Substitutions in a minibinder against a Marinifilaceae antibiotic biosynthesis monooxygenase

Target, the antibiotic biosynthesis monooxygenase from Marinifilaceae: MKDLQDYPKGSLTVMAYFKAVSVYKKDVERITKILVEKVKKTEKGNLIYEASWSVNEPDCIVFHEVFENSQAFETHKETAHFKQWGIETEGMCQPGGNIFVIENDKLF

Starting minibinder, the first template: MIEEIVERIAEKVKPYLDEREYRYFVEMLRIYFKERKKYFKGKSPFRIKMKRKGDELNVKIHEEA

Predicted complex (target, then binder):
């Protein structure tokens, strides 16, 4: 589910990286599954929303997100479930998580 | 060719990123190009622009003509 061929020009890819404190790894996973489920069920402007553990960086959860445009991403950040994830995971990840926002090039 | 593209971009941006951010950025590039490999010819250099906005790093990547 990672083919962007059909996405409109101006779509956004977001890649977010958070390193979980080892003792909280299972909690971060559980809390993140709730977020992913709610994004997929409720956010019409979200095209892809996936979370996985990095194979290269220990205990690093990686979000791979695609939104149809920048407004959809701003809307995502205003949702209760996005904010709840931040509240519930506070202190469970090392500080200095990284969020990369990439405007997808024209594909056609 | 993806590894070559990633390595060239990574070398250019390394001085501007701390060690952890650099490692995440490189992993991000590999995923980005892997998903888009059918759209890149790899014959021309890639241009990258970065701009920090709060806690986000906004990135534009495109193959030059």
């Amino acid at each position: 589910m990672k083919d962007l061929q059909d996405y409109p020009k101006g779509s956004l890819t977001v890649m977010a990286y958070f390193k979980a404190v080892s003792v909280y790894k299972k909690d971060v996973e559980r809390i993140t599954k709730i977020l992913v489920e709610k994004v997929k069920k409720t956010e019409k402007g979200n095209l892809i929303y996936e979370a996985s553990w990095s194979v290269n960086e220990p205990d690093c959860i990686v979000f791979h997100e695609v939104f149809e445009n920048s407004q959809a991403f701003e809307t995502h950040k205003e949702t209760a479930h996005f904010k709840q994830w931040g509240i519930e995971t506070e202190g469970m990840c090392q500080p200095g998580g990284n969020i990369f926002v990439i405007e997808n090039d024209k594909l056609f | 060719m993806i590894e070559e593209i990633v390595e060239r971009i990574a070398e250019k941006v390394k001085p501007y990123l701390d060690e952890r951010e650099y490692r995440y950025f490189v992993e991000m590039l590999r995923i980005y190009f892997k998903e888009r490999k059918k759209y890149f010819k790899g014959k021309s250099p890639f241009r990258i622009k970065m701009k920090r906005k709060g806690d986000e790093l906004n990135v534009k990547i495109h193959e030059e003509a």

Every structure and every effect on binding described here was predicted by computation, not measured.

1. E27I replaced a glutamate in the binder's second helix that lay against target Tyr17 and hydrogen-bonded to target Ser54. The mutant underperformed the template in silico. Isoleucine still met Tyr17 but had no polar group to offer Ser54, and that lost bond probably contributed to the decline.

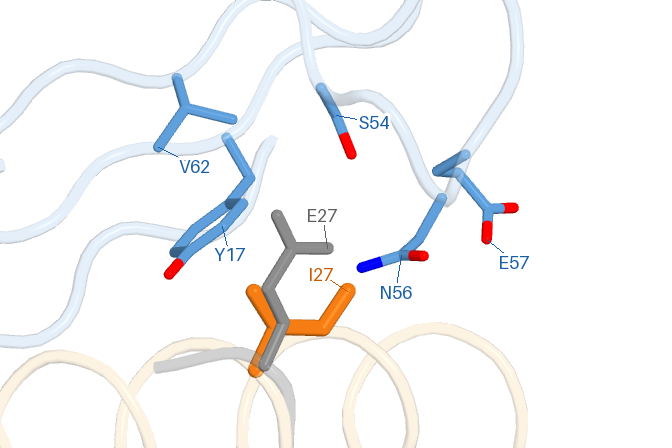
E27I near target Tyr17 and Ser54, with the old side chain gray, the new one orange and target residues blue. Dashes in these pictures mark polar contacts in a single prediction; the discussion ignores those that don't recur across predictions.

2. Y39F removed the hydroxyl from a binder loop tyrosine that touched target Gln5 and Leu107 and hydrogen-bonded to the Gln5 backbone. In silico, mutant and template were about level, so the template stayed. Phenylalanine settled against target Asp6 instead, suggesting that the original bond was dispensable.

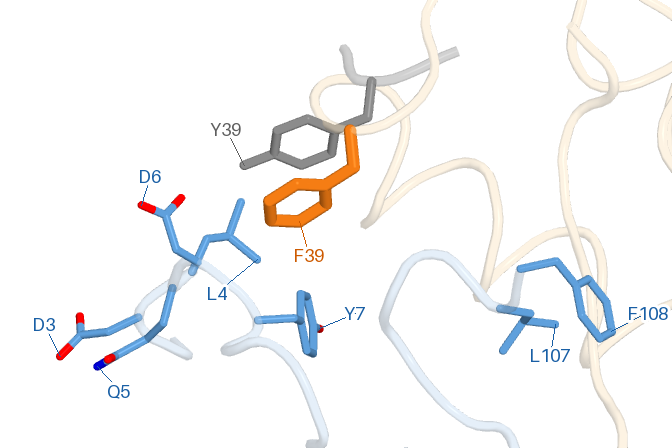
Y39F near target Gln5, Asp6 and Leu107.

3. F25M+E35D+R36H+K60V altered the binder's contacts with target Phe100 (from Phe25), His64 (from Glu35), Thr13 and Asn104 (from Arg36), and Glu103 (a salt bridge from Lys60). Computed performance hardly moved, and the template was retained. Met25 still covered Phe100, Asp35 bonded to target Tyr7, His36 kept a bond to Asn104, and Val60 rested on target Lys106. The new contacts may have offset those lost.

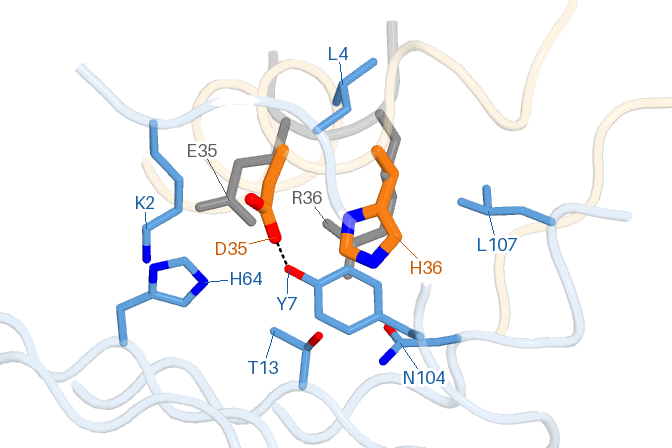
R36H and E35D near target Tyr7, Thr13, His64 and Asn104.

4. E21H exchanged a helical binder glutamate that lay against target Asn98 and Phe100. This mutant underperformed drastically in silico, and no reliable bound arrangement emerged. Losing the negative charge or introducing a rigid ring may have been responsible, but the modest original contacts did not explain so large an effect.

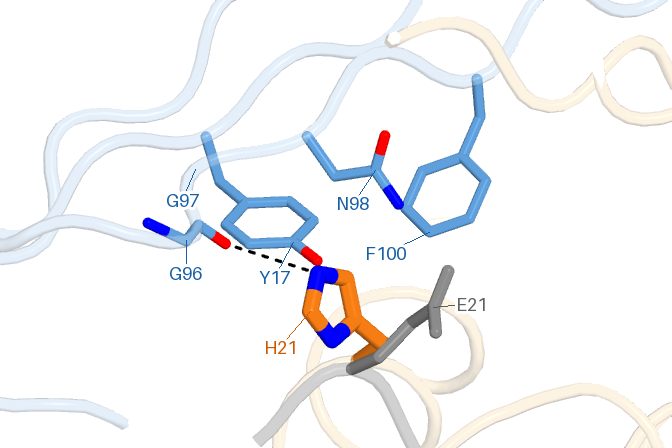
E21H near target Asn98 and Phe100.

5. R20T+R23I+M28Y+I61V removed binder Arg20's hydrogen bonds to target Gln94 and Pro95, and Arg23's salt bridge to target Glu57. It also replaced Met28, which touched target Met15, Tyr17, Phe100 and Ile102, and Ile61, which had no stable partner. The result fell far below the template in silico, with no dependable docking. Tyrosine may have crowded the space occupied by flexible methionine, although no substitution was isolated.

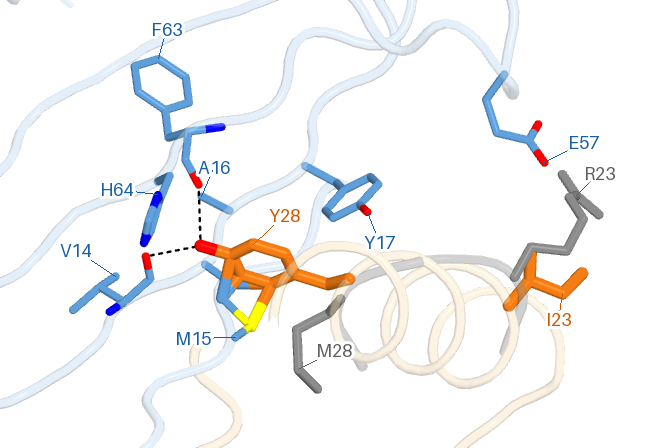
M28Y and R23I near target Met15, Tyr17 and Glu57.

6. E21T+F25W+E27H+I61N changed binder residues facing target Asn98 and Phe100 (Glu21), Phe100 (Phe25), and Tyr17 and Ser54 (Glu27), along with the unpartnered Ile61. The mutant underperformed by a wide computed margin and could not be placed with confidence. Positions 21 and 27 had each proved sensitive alone, so the larger ring at 25 was only one possible cause.

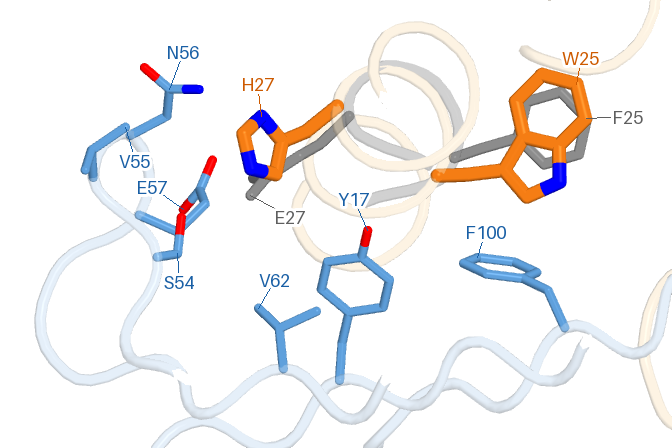
E27H and F25W, overlaid on the template's pose, near target Tyr17, Ser54 and Phe100.

7. R23H+Y24I+K38H+I61Y included binder Tyr24, whose side chain spread across target Tyr17, Glu57, Cys60, Asn98 and Phe100. Binder Arg23 had paired with Glu57, Lys38 had touched target Gln5, and Ile61 had made no lasting contact. A large loss followed in silico, leaving the complex uncertain. Short, branched isoleucine was plausibly unable to span the tyrosine's site, though the accompanying substitutions may also have mattered.

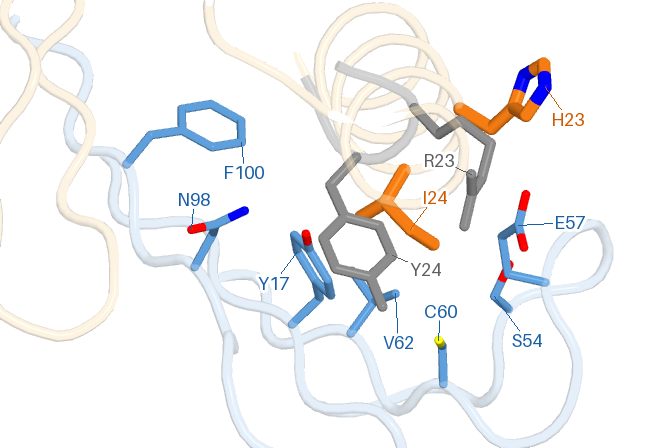
Y24I and R23H near target Tyr17, Glu57, Asn98 and Phe100.

8. R20G+Y24I+F25Y+R36K again replaced the broadly engaged binder Tyr24. The other binder positions had contacted target Gln94 and Pro95 (Arg20), Phe100 (Phe25), and Thr13 and Asn104 (Arg36). The mutant severely underperformed in silico and lacked a credible binding mode. Sharing Y24I with the preceding mutant strengthened the suspicion of isoleucine without proving it, since glycine can also destabilize a helix.

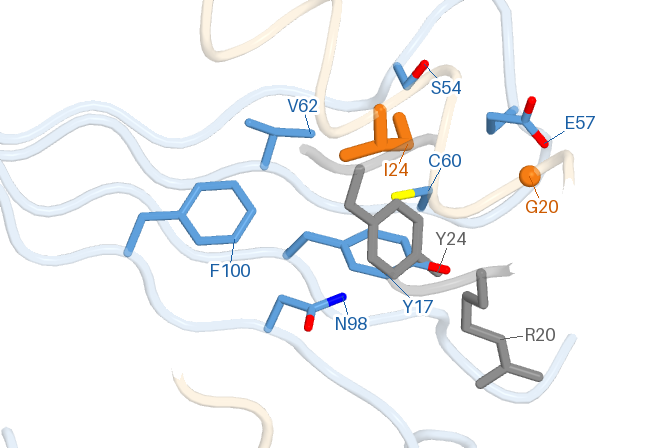
Y24I and R20G, with target Tyr17, Glu57, Asn98 and Phe100.

9. R20N shortened the binder side chain that hydrogen-bonded to target Gln94 and the backbone of Pro95. The mutant roughly matched the template in silico and was not adopted. Asparagine only grazed target Gly96 and Asn98, implying that the arginine's bonds at this edge contributed little.

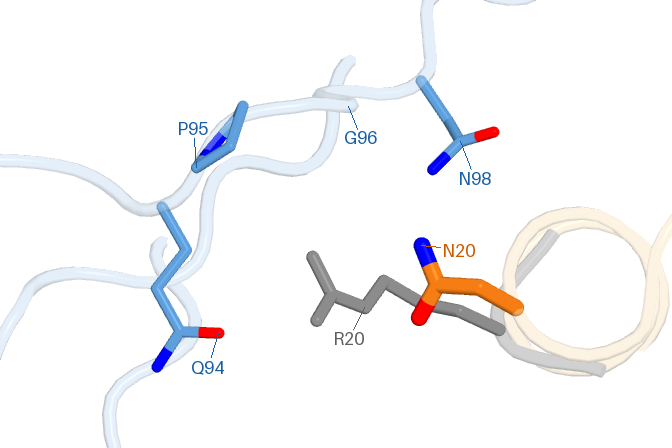
R20N near target Gln94, Pro95, Gly96 and Asn98.

10. Y32F+R36E+E56I+I61E changed binder Tyr32, on target Ile102; Arg36, bonded to target Thr13 and Asn104; and the unpartnered Ile61. It also replaced Glu56 in the binder's second strand, which lay against target Phe73, Ile99 and Val101 and formed a salt bridge with target Lys77. In silico the mutant did far worse, yielding no trustworthy complex. Isoleucine could not preserve that salt bridge, and the charge reversal at 36 offered another possible explanation.

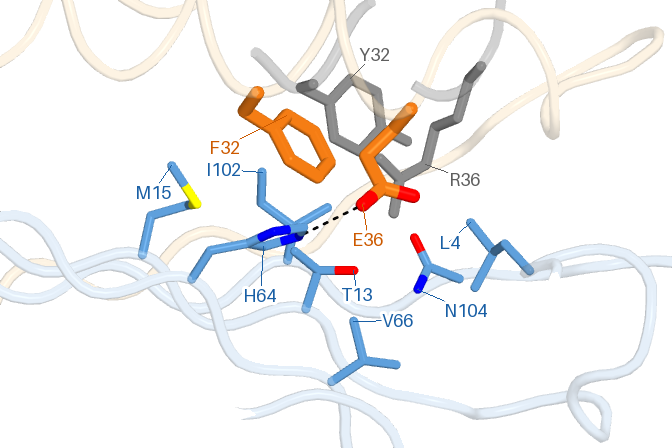
Y32F and R36E near target Thr13, Ile102 and Asn104.

11. E21L+Y24T+E27R+M28Q rebuilt one face of the binder's second helix, which had met target Asn98 and Phe100 through Glu21 and Tyr24, Ser54 through Glu27, and Met15 and Ile102 through Met28. The mutant heavily underperformed the template in silico, and its placement was unresolved. A small branched residue at 24, a reversed charge at 27 and an amide facing nonpolar groups at 28 were all plausible liabilities.

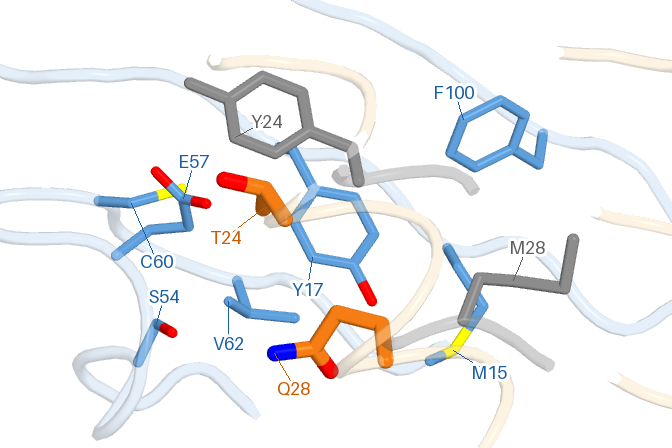
Y24T and M28Q, overlaid on the template's pose, near target Met15, Tyr17 and Phe100.

12. Y24R acted alone on the binder tyrosine that covered target Tyr17, Glu57, Cys60, Asn98 and Phe100. The mutant outperformed the template in silico and replaced it. Arginine still lay against Tyr17, Asn98 and Phe100, while forming a salt bridge with Glu57 and hydrogen bonds to Asn98 and the target's Gly96 backbone. Its own backbone bonded to Tyr17, and binder Arg23 gave up its pairing with Glu57. The site apparently suited a long side chain that could lie along aromatic rings and also satisfy the polar groups around them.

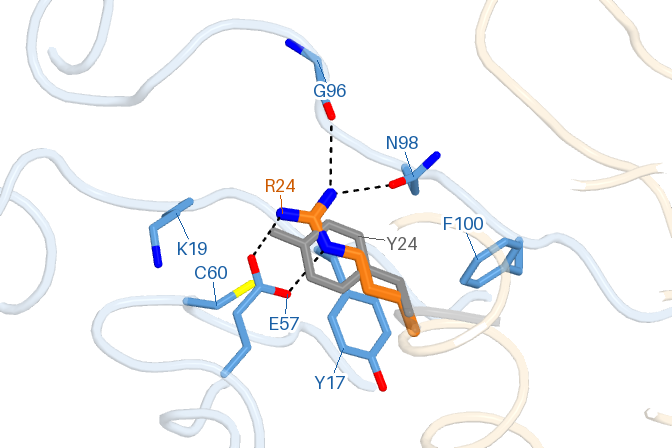
Y24R among target Tyr17, Glu57, Gly96, Asn98 and Phe100.

13. R24F+M28I+Y32V+R36N replaced the new binder Arg24, with its network around target Glu57, and Met28, on target Met15, Phe100 and Ile102. Binder Tyr32 now touched target Thr13 and Ile102 and, like Arg36, bonded to target Asn104. Computed performance dropped steeply, with no convincing bound structure. Phenylalanine could not reproduce the arginine's polar bonds, and the branched residues at 28 and 32 may have weakened the helix.

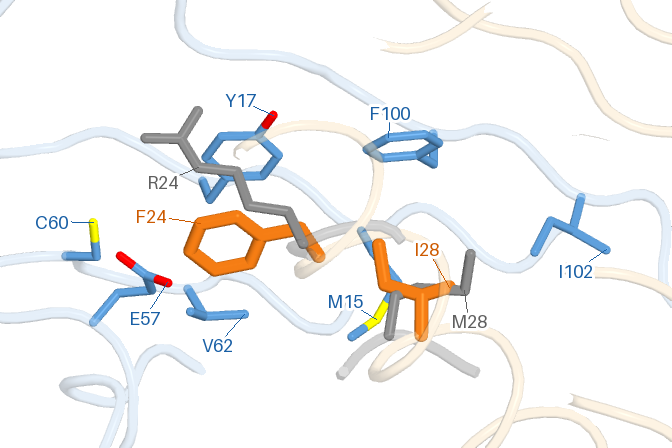
R24F and M28I near target Met15, Tyr17, Glu57 and Phe100.

14. E21M+F25Y+Y32R+E35L altered binder Glu21 and Phe25, both on target Phe100, and Tyr32, on target Ile102. Binder Glu35 had paired with target Lys2 and bonded to His64, while lying near the like-charged target Glu50. This mutant underperformed greatly in silico and found no well-defined position. A charge beside Ile102 may have been costly, but position 21 had also changed again, so the cause remained open.

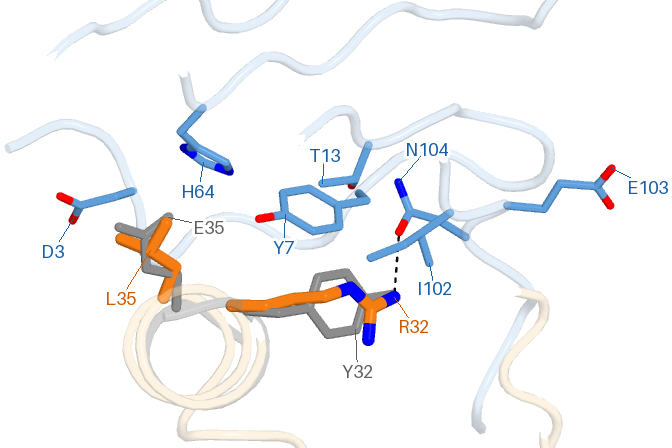
Y32R and E35L near target Thr13, His64, Ile102 and Asn104.

15. R24V+R36W+E56V+V59R removed the binder's salt bridges to target Glu57 (from Arg24) and Lys77 (from Glu56), and replaced Arg36, bonded to target Thr13 and Asn104. Binder Val59 had paired through its backbone with target Val101 and Glu103. The template far outperformed this mutant in silico, and the mutant's docking was unreliable. Losing salt bridges from both the helix and the strand was a likely burden, though the individual effects could not be separated.

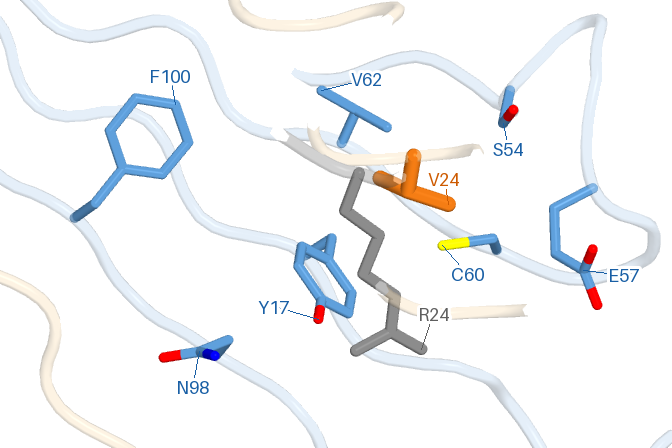
R24V near target Tyr17, Glu57, Asn98 and Phe100.

16. M28A+E35S+L57I+E63I shortened binder Met28, on target Met15, Phe100 and Ile102, and Glu35, near target Lys2, Glu50 and His64. In the binder strand, Leu57 had touched Phe100 and paired with the backbone of target Ile99 and Val101, while Glu63 had no regular partner. The mutant outperformed in silico and became the template, carrying all these substitutions with Y24R. Ala28 kept the Met15 contact, Ile57 preserved the strand pairing, and Ser35 and Ile63 only brushed the target. Binder Glu27 gained a bond to target Tyr17, Ile31 reached His64 and Val59 reached Ile102. Alanine may have let the helix seat better, serine may have relieved repulsion from Glu50, and isoleucine generally favors strands, but none could be credited separately.

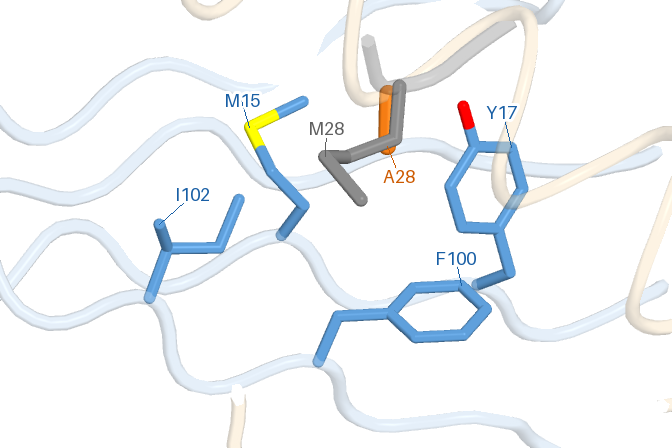
M28A near target Met15, Tyr17, Phe100 and Ile102.

17. D55N neutralized a binder loop aspartate that made only glancing contact with target Ile99. The mutant was about even with the template in silico and was not carried forward. Asn55 rested on Ile99 and formed a backbone bond with it, and binder Lys49 paired with target Asp105. However, the helix lost its bonds from Glu27 to target Ser54 and from Ala28 to target Tyr17, perhaps cancelling those gains.

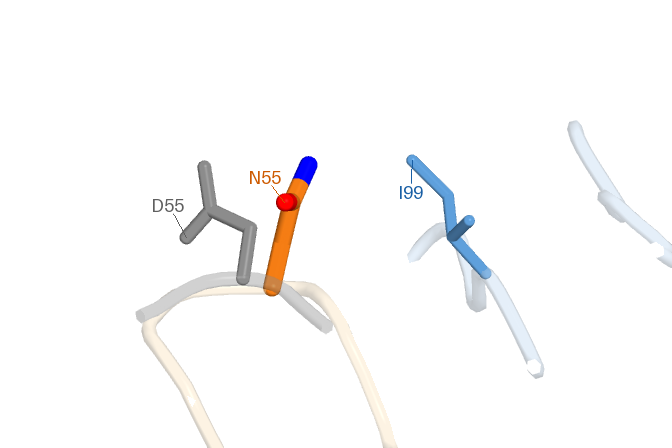
D55N beside target Ile99.

18. E21D+R24N+E27D+Y39M shortened binder Glu21, now barely in reach of target Asn98 and Phe100; Arg24, linked to target Glu57 and Gly96; and Glu27, bonded to target Tyr17, Ser54 and Val55. It also replaced binder Tyr39, on target Asp6. The mutant underperformed in silico, and the template stood. Asp21 and Asn24 bonded to Asn98, and Asp27 held Tyr17, but the links to Glu57, Ser54 and Val55 disappeared, and Met39 found no stable partner. The shorter polar side chains probably lacked the necessary reach.

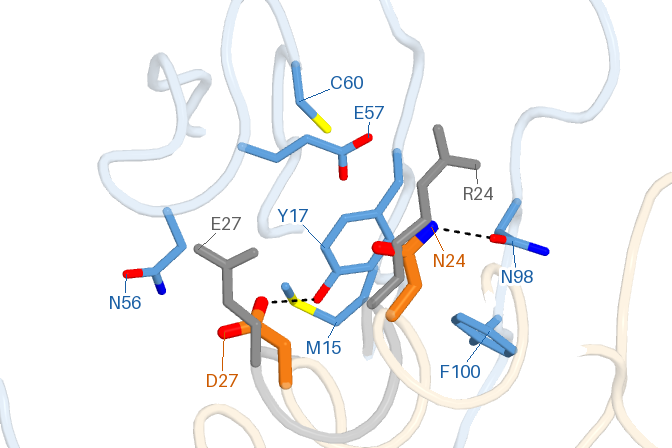
R24N and E27D near target Tyr17, Glu57, Asn98 and Phe100.

The best design overall was mutant 16, carrying Y24R+M28A+E35S+L57I+E63I. It far outperformed the starting design in silico, and its interface was predicted with confidence.

Final sequence: MIEEIVERIAEKVKPYLDEREYRRFVEALRIYFKSRKKYFKGKSPFRIKMKRKGDEINVKIHIEA

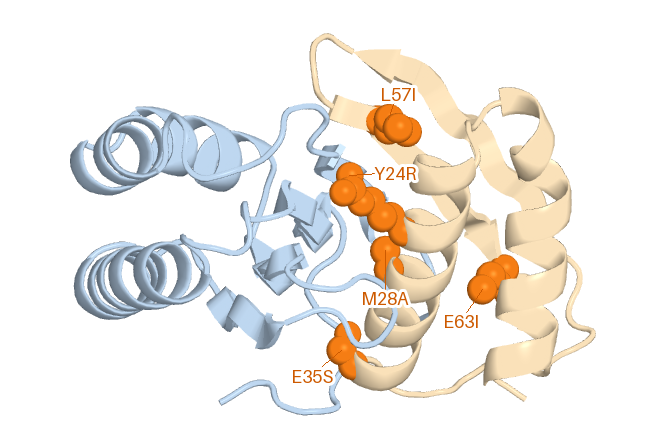
The final complex, with the target pale blue, the binder pale orange and side chains that differ from the start as orange spheres.

The predictions favored a binder that laid a helix across target Met15, Tyr17 and Phe100 and paired a strand with target residues 99 to 103. The clearest preference was for arginine at binder position 24, long enough to cover the aromatic rings and pair with target Glu57. Glutamate at 27 supplied the polarity and reach for target Tyr17 and Ser54. Alanine sufficed at 28, flanked by Phe25, Ile31 and Tyr32, which covered target Phe100, Met15 and Ile102. In the binder strand, the favored design used branched hydrophobic residues at 57, 59 and 61, with Glu56 opposite target Lys77.

Binder positions 20 and 39 tolerated the single substitutions tried, and the added contact at 55 brought no net computed gain. The predictions argued directly against histidine at 21 and isoleucine at 27. More tentatively, because the evidence came from combined substitutions, they disfavored short or purely nonpolar residues at 24, bulky or branched ones at 28, and loss of the negative charge at 56.